# Minibinder design against an RNase H type-1 domain-containing protein

A tyrosine on a strand near the target's C-terminus, the second of an adjacent pair, stood out at this site: the starting binder gathered aromatic rings against it. The target was an RNase H type-1 domain-containing protein from Microthlaspi erraticum, possibly a single domain of it.

Target sequence: MGSAQTDRSTHSGSAPPGERCQIDGAWKVTESRAGLGWYNVDPVSGSILIGSSNLRRGLSPLQTELEALIWAMHSMLAHDKRRINFQTDCAQLVKMVSKPAEWPAFAILLEEVEKYRGMFQEFSLTHIPRTKNTKADKLARSARAQPHDVYYINSVPPAPLPGPA

Starting minibinder, 67 residues: MSRKAFFIFINPDGGFFVIAIDDKGDIDIPKPYKGPNKEETKKLREKVKEKYEKKGYKERPAEYYER

Structure prediction before any mutation:
Amino acid sequence: MGSAQTDRSTHSGSAPPGERCQIDGAWKVTESRAGLGWYNVDPVSGSILIGSSNLRRGLSPLQTELEALIWAMHSMLAHDKRRINFQTDCAQLVKMVSKPAEWPAFAILLEEVEKYRGMFQEFSLTHIPRTKNTKADKLARSARAQPHDVYYINSVPPAPLPGPA
Amino acid sequence: MSRKAFFIFINPDGGFFVIAIDDKGDIDIPKPYKGPNKEETKKLREKVKEKYEKKGYKERPAEYYER
Repeated sequence: MGSAQTDRSTHSGSAPPGERCQIDGAWKVTESRAGLGWYNVDPVSGSILIGSSNLRRGLSPLQTELEALIWAMHSMLAHDKRRINFQTDCAQLVKMVSKPAEWPAFAILLEEVEKYRGMFQEFSLTHIPRTKNTKADKLARSARAQPHDVYYINSVPPAPLPGPA
Repeated sequence: MSRKAFFIFINPDGGFFVIAIDDKGDIDIPKPYKGPNKEETKKLREKVKEKYEKKGYKERPAEYYER
């Protein structure tokens, strides 16, 4: 029974709604910086967390998507969030993370993903349509467009409930 | 009671930009603002703050993290 239990990271009889973190990388050949964005909503409190940063533009858009994932993973761990479904509009990123040995050009970055992945209780990376990833996209593109270094993480608390009294 | 919020980020060139989040969690990030000089940029920043505040947004501190 041990191997069957280790083959499944979660054994609950249902799939509760997972906490999500949308990610996006913004890369443009004509710009010196690439942008990274992530967007998270805490399902218990309703608080919104956002990340927006840039860095020197790497060689490809796929590298930037991987850099966005790495930063988002680090950010969720820094906020003590260890059960996250990361969502990306980059299907190739999902493939790359699921079979990292097939991508030797990204070995160093993928080793970092595996390091952080080991710190999560539950980790998944799923593809979502681009039309469902607009929040992360806006954060990434805005940071890419800045002519200076940016690194922003901010929170918005939930709306106050109407008072019963 | 609204959760609408905005953050103002001061750029090294003296300009600024805004990240605004509405009650649905949708994000608006207008093009960066910069006036012709430091004083006009400060006036523009106050006008932008008033615009968002009139729409029910609350300014929140922009937080910067060490990379």

That tyrosine, Tyr152, met binder Phe9, Phe17 and Tyr64. The binder's third strand and the following loop lay against target Tyr39 and the helical stretch from Lys135 to Ser142, while its N-terminus reached the target's proline-rich tail.

All structures and outcomes came from computation, and none was measured experimentally. Each trial was built on and compared with the baseline, the best design up to that point, and its mutations were carried forward only where stated.

1. Y65I gave a predicted loss. Isoleucine still lay against target Tyr151 and Ile153, as the tyrosine had, but binder Arg67 lost its hydrogen bond to the backbone of target Asn54. The smaller, β-branched side chain may have changed how the binder's C-terminus settled.

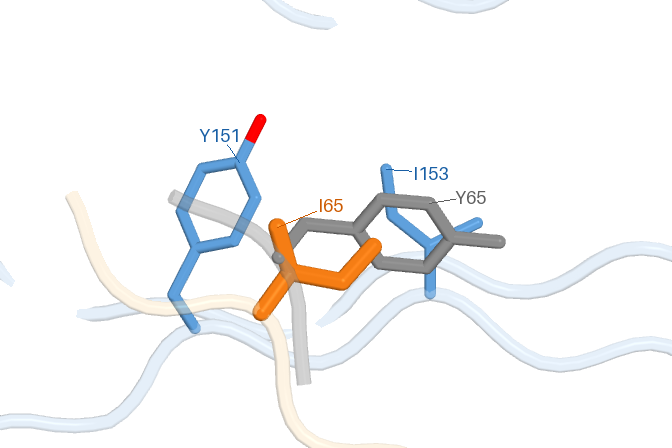
Y65I is shown with the old side chain in gray, the new one in orange, and target Tyr151 and Ile153 in blue. In every panel, a dashed line is a polar contact in that particular model; the text follows the consensus of the predictions, so the two can differ.

2. I29L/R60H resulted in a predicted loss. Binder Leu29 kept target Lys138 and Ser142 but no longer reached Leu139, while His60 touched target Pro157 as the arginine had. A poorer hydrophobic fit against the helix was plausible, although the effects of the two mutations could not be separated.

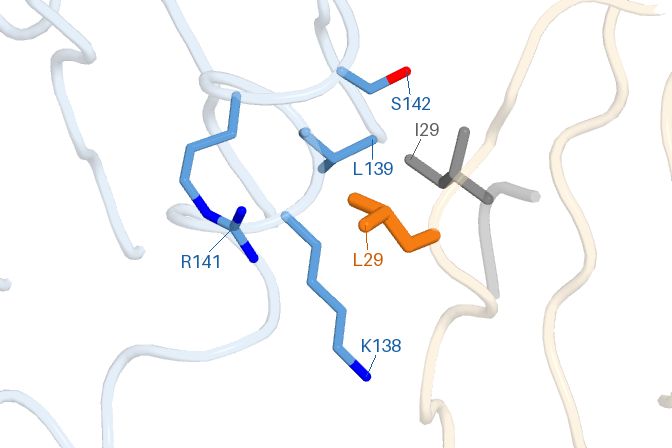
I29L is shown beside target Lys138, Leu139, Arg141 and Ser142.

3. D26M produced a large predicted loss. Asp26, on the binder's third strand, had formed a salt bridge with target Lys135, and with methionine there the binder could not be placed reliably. An uncharged side chain cannot replace that pairing, which suggested that the acid helped anchor the strand.

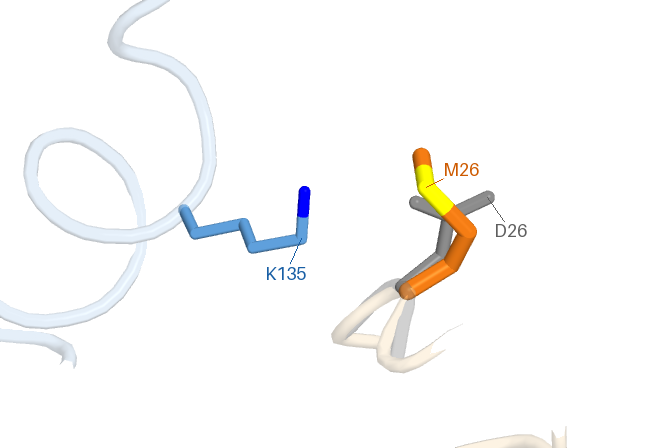
D26M is shown next to target Lys135.

4. With G25A/I29L came a predicted loss. The backbone hydrogen bond from binder position 25 moved from target Tyr39 to Lys135. Binder Asp26 switched its salt bridge from target Lys135 to Lys138 and gained a hydrogen bond to Thr134. Since Leu29 kept the isoleucine's partners this time, the added methyl at position 25 may have displaced the strand, though it was not tested alone.

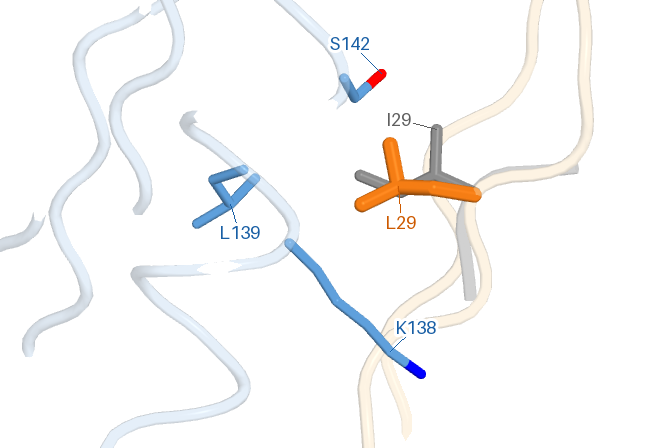
I29L appears with target Lys138, Leu139 and Ser142.

5. R3Q/F9V/A62F/R67Q led to a predicted loss. Binder Gln3 gave up target Gly46 and Ile48 for a backbone hydrogen bond with Pro157. Binder Gln67 only grazed target Tyr151, without the arginine's hydrogen bonds to Ser53, Asn54 and Val150. Target Tyr152 stayed in contact with binder Val9 and gained Phe62, but lost Tyr64. Looser attachment at both ends of the binder was one possible cause.

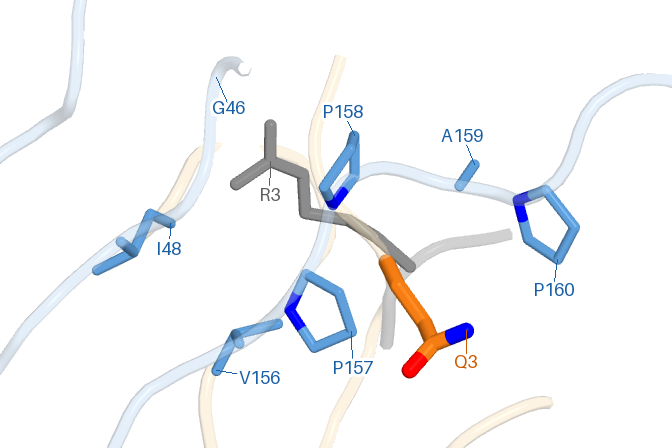
R3Q is shown among target Gly46, Ile48 and Val156 through Pro160.

6. S2Y/D26Q registered a predicted loss, and its bound arrangement was uncertain. Binder Ser2 had only brushed target Ala159 and Pro160, whereas Asp26 had paired with target Lys135. Removal of the charge was a likely cause, as with D26M, but the bulky tyrosine could also have contributed.

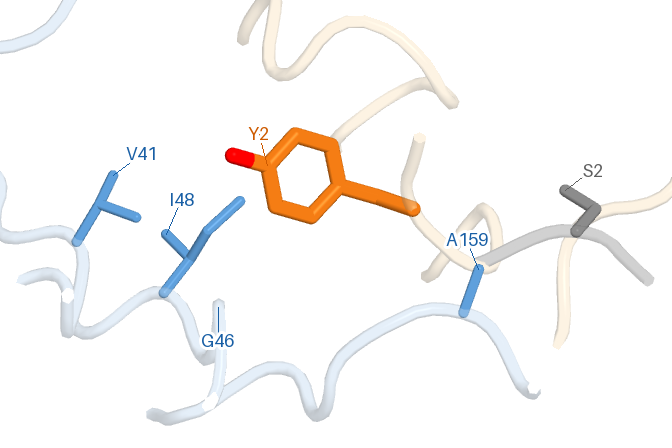
S2Y is shown near target Val41, Gly46, Ile48 and Ala159, with the variant laid onto the earlier design's pose.

7. M1I left the prediction essentially unchanged and was not kept. Binder Met1 had rested against target Pro160, which the shorter isoleucine scarcely reached. That contact at the tip of the chain appeared to matter little.

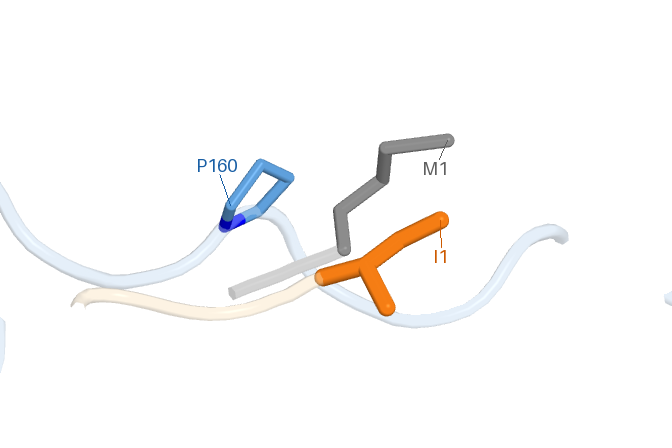
M1I is shown beside target Pro160.

8. For N11K/F17H, the predicted loss was large, and no dependable complex emerged. Binder Asn11 had hydrogen-bonded to target His148, and Phe17 had lain against target Gln146 and Tyr152. Adding a charge on the first strand and a smaller, more polar ring on the second may have spoiled the face presented to this patch.

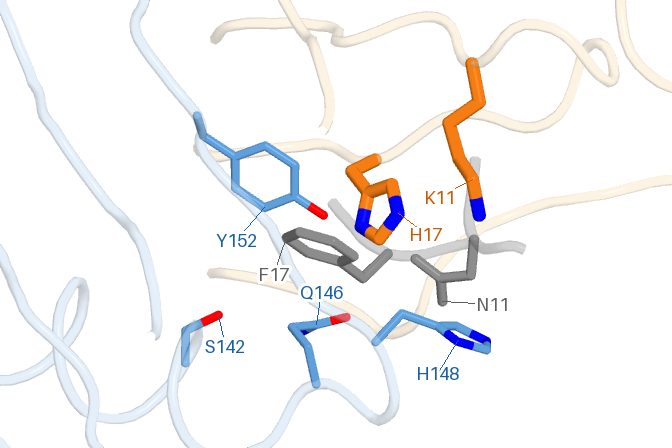
N11K/F17H is shown with target Ser142, Gln146, His148 and Tyr152.

9. F7M brought a predicted loss. Methionine on the binder's first strand retained target Asn154 and Val156, but binder Ala5 parted from Val156 and Arg67 lost its hydrogen bond to target Asn54. The flexible, unbranched side chain may have supported the surrounding interface less well than the ring.

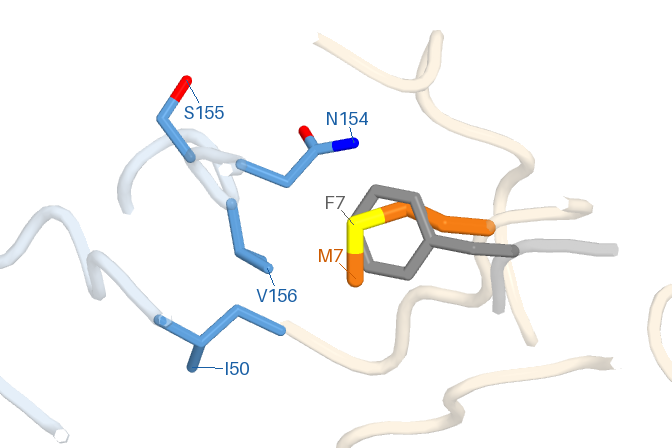
F7M is shown with target Ile50, Asn154, Ser155 and Val156.

10. R3Y/E63Q brought a predicted gain and became the baseline. Binder Tyr3 preserved the hydrogen bond to target Gly46 and the contact with Ile48, while trading Ala159 for Val156, Pro157 and Pro158. Backbone hydrogen bonds formed between binder Gln63 and target Asn154, and between binder Ser2 and target Ala159. Binder Met1 moved to target Pro158, and Ile21 left target Ile50. Aromatic rings sit well against prolines, so tyrosine plausibly suited this tail, but neither mutation was isolated.

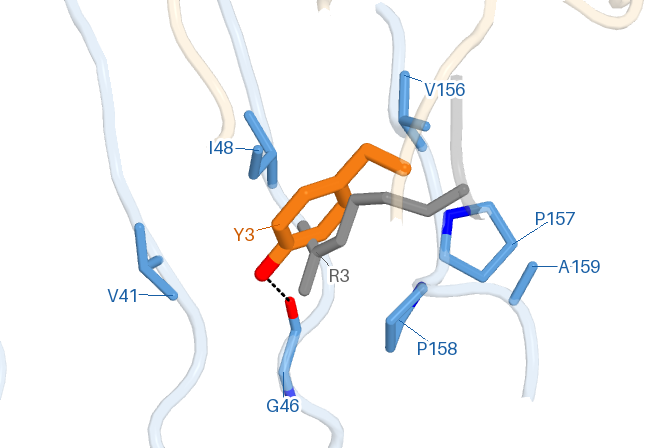
R3Y is shown among target Val41, Gly46, Ile48 and Val156 through Ala159.

11. D26E/R60F showed a predicted loss against the new baseline. Binder Glu26 maintained the salt bridge to target Lys135, and Phe60 still met target Pro157. However, binder Met1 left target Pro158, and the hydrogen bonds from binder Ser2 and Tyr3 disappeared. New contacts elsewhere, including binder Ile21 with target Ile50, apparently did not compensate.

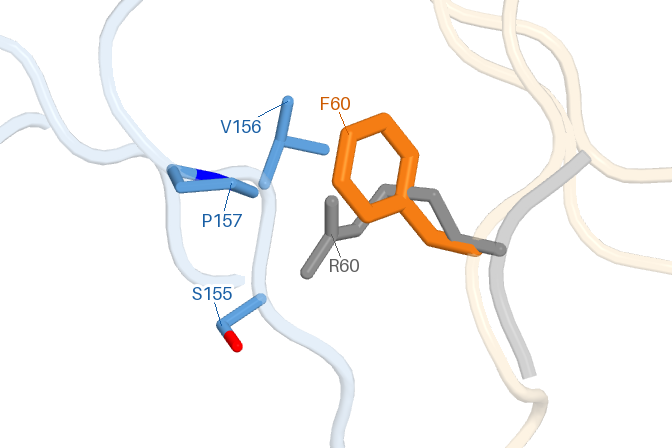
R60F is shown beside target Ser155, Val156 and Pro157.

12. R60Y on its own yielded a predicted loss. The contact with target Pro157 survived, but binder Met1, Ser2 and Tyr3 lost the same interactions as in the previous trial. The repetition suggested that an aromatic ring at position 60 disturbed the binder's N-terminus, which shared the target's tail with it.

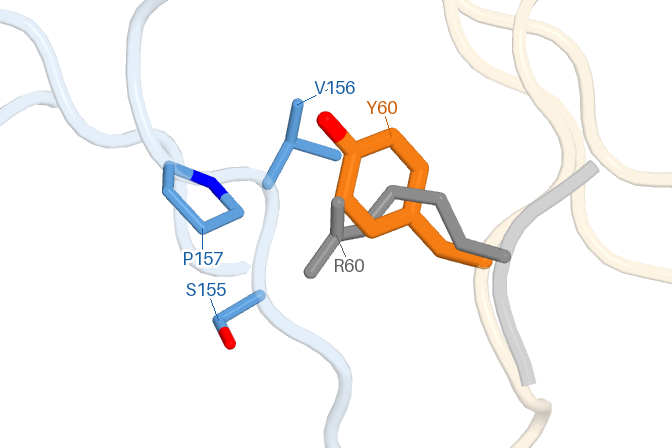
R60Y appears with target Ser155, Val156 and Pro157.

13. A large predicted loss followed F17V/I29T/R60Q/Y65E, and the binder shifted on the target. Binder Val17 still reached target Tyr152, but Thr29 came away from the helix, Gln60 left target Pro157, and Glu65 only skimmed target Tyr151. The hydrogen bonds from binder Ser2 and Tyr3 also went. Shrinking several side chains at once probably removed too much nonpolar surface, despite new contacts with target Ile50 and Ser142.

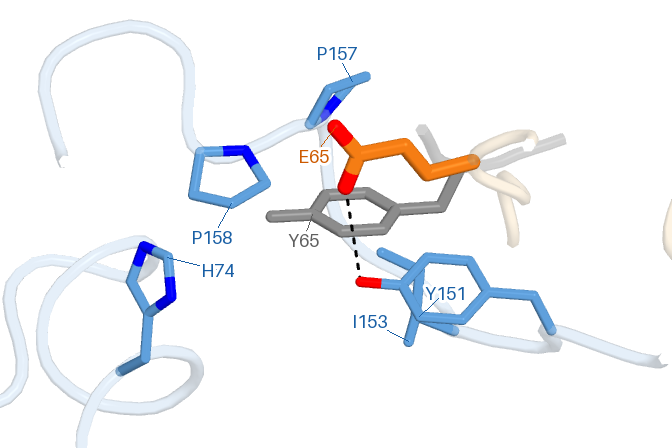
Y65E is shown with target His74, Tyr151, Ile153, Pro157 and Pro158.

14. G25F/R67V caused a large predicted loss, leaving the binder's position unresolved. Binder Gly25 had made a backbone hydrogen bond to target Tyr39, and Arg67 had hydrogen-bonded to target Tyr151 while lying against it. A phenyl ring may not have fitted where glycine approached so closely, and valine lacked arginine's reach and polar tip. Either could have been responsible.

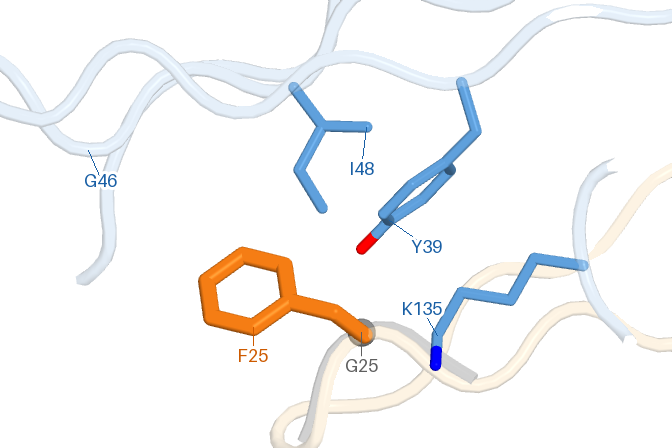
G25F is shown near target Tyr39, Gly46, Ile48 and Lys135.

15. M1R/A5R/F9W/F17H ended in a large predicted loss, with no trustworthy placement. In the baseline, binder Met1 met target Pro158, Ala5 met target Val156, and both phenylalanines met target Tyr152. New charge, bulk and polarity probably suited these largely nonpolar contacts poorly. F17H had now appeared in two large predicted losses, though never alone.

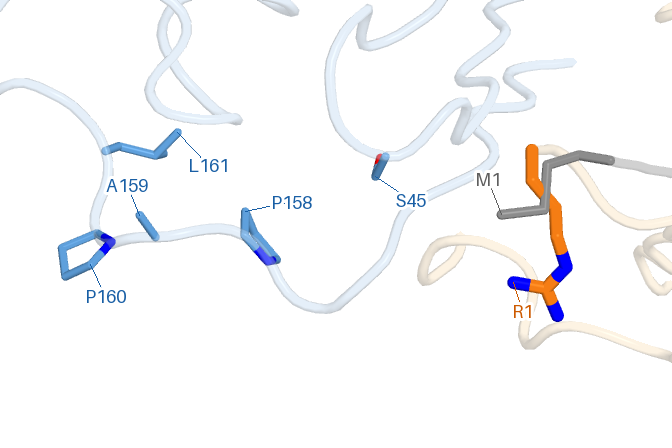
M1R is shown with target Ser45 and Pro158 through Leu161.

16. F9S/I29Y came out as a large predicted loss. Binder Ser9 lost the ring's contacts with target Tyr152 and Asn154, and Tyr65 parted from target Tyr151. Binder Tyr29 kept the helix contacts and added hydrogen bonds to target Ser52 and Ser142. The missing ring at position 9 was the more evident explanation, but those extra bonds did not prove Tyr29 harmless.

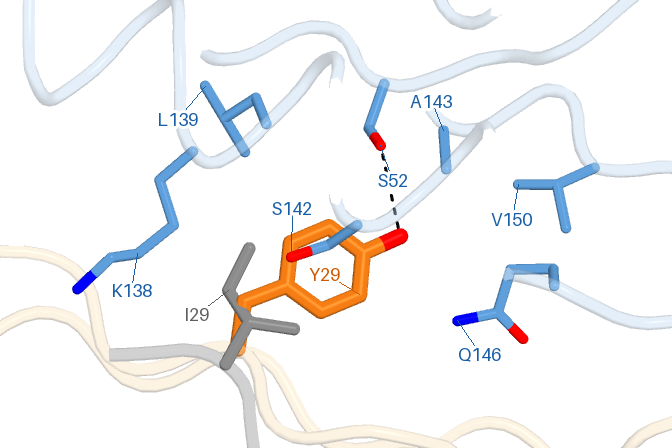
I29Y is shown among target residues including Ser52, Lys138, Leu139 and Ser142.

17. N11F/K31P/A62L/Y65H produced a predicted gain, and all four mutations entered the baseline. Binder Phe11 spread across target Gln146, Pro147 and His148, where asparagine had met only His148. That histidine lost binder Pro12 but gained a hydrogen bond from Asp13, while binder Phe17 and Ile19 picked up target Val150 and Tyr152, respectively. Binder Pro31 made no lasting contact, Leu62 made only light ones, and His65 engaged less than the tyrosine had. Better coverage of the target loop was therefore a reasonable explanation, although the gain belonged to the set.

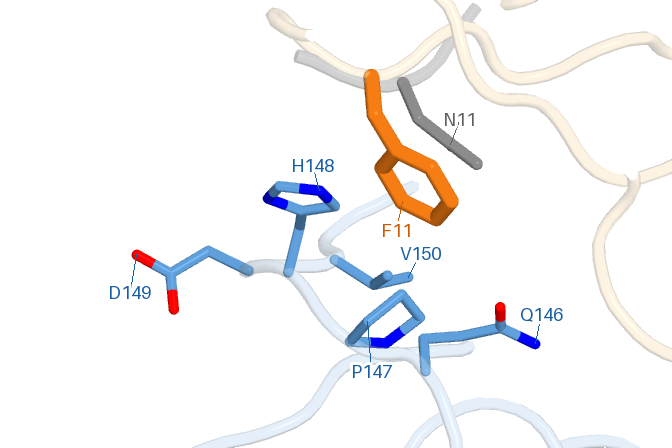
N11F is shown against target Gln146 through Val150.

18. F7L gave a predicted gain and was kept. Binder Leu7 stayed against target Asn154 but left Val156. Binder Tyr3 also left Val156, and Ile21 lost target Ile48. These contacts did not explain the improvement. Methionine had fared differently, on an earlier baseline, so smaller size alone was no sufficient explanation either.

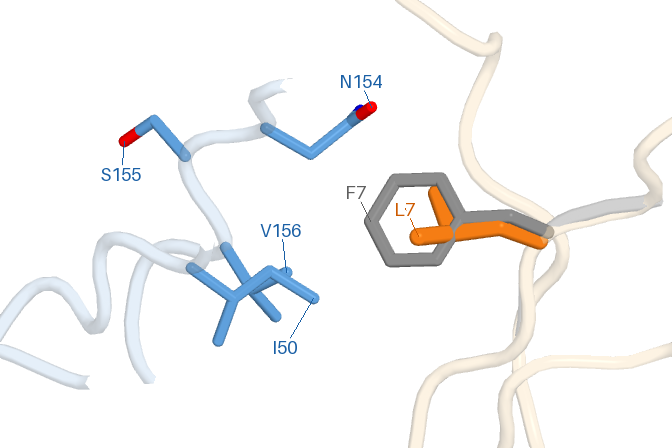
F7L is shown with target Ile50, Asn154, Ser155 and Val156.

The best design overall carried R3Y/F7L/N11F/K31P/A62L/E63Q/Y65H. It represented a large predicted gain over the start, and its interface was modelled with confidence.

Final sequence: MSYKAFLIFIFPDGGFFVIAIDDKGDIDIPPPYKGPNKEETKKLREKVKEKYEKKGYKERPLQYHER

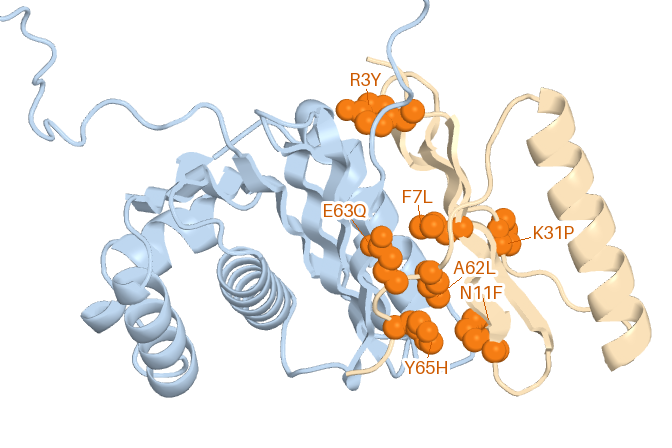
The whole final complex is shown with the target in pale blue, the binder in pale orange, and side chains that differ from the start as orange spheres.

The predictions favored a hydrophobic, largely aromatic binder face over target Gln146 to Tyr152. Binder Phe9, Phe17, Ile19 and Leu62 surrounded target Tyr152, Phe11 covered the preceding loop, and Asp13 hydrogen-bonded to target His148. Beside target Asn154, leucine was preferred to phenylalanine at binder position 7, and the backbones of binder Pro61 and Gln63 supplied hydrogen bonds.

Along target Tyr39 and the helix, the favored binder kept glycine at 25, aspartate at 26 for target Lys135, and isoleucines at 27 and 29, although position 27 was never varied. At the proline-rich tail it used Tyr3, which offered both a ring and a hydrogen bond, together with Arg60. Binder Arg67 provided the reach to lie along target Tyr151 and bond to the target's backbone.

Single mutations argued against methionine at binder positions 7 and 26, tyrosine at 60 and isoleucine at 65. Combined mutations argued, less directly, against adding a side chain at 25, replacing the phenylalanines at 9 and 17, changing Ile29 or shortening Arg67. Keeping a residue's own contacts was often not enough, since several predicted losses came with broken hydrogen bonds elsewhere in the interface.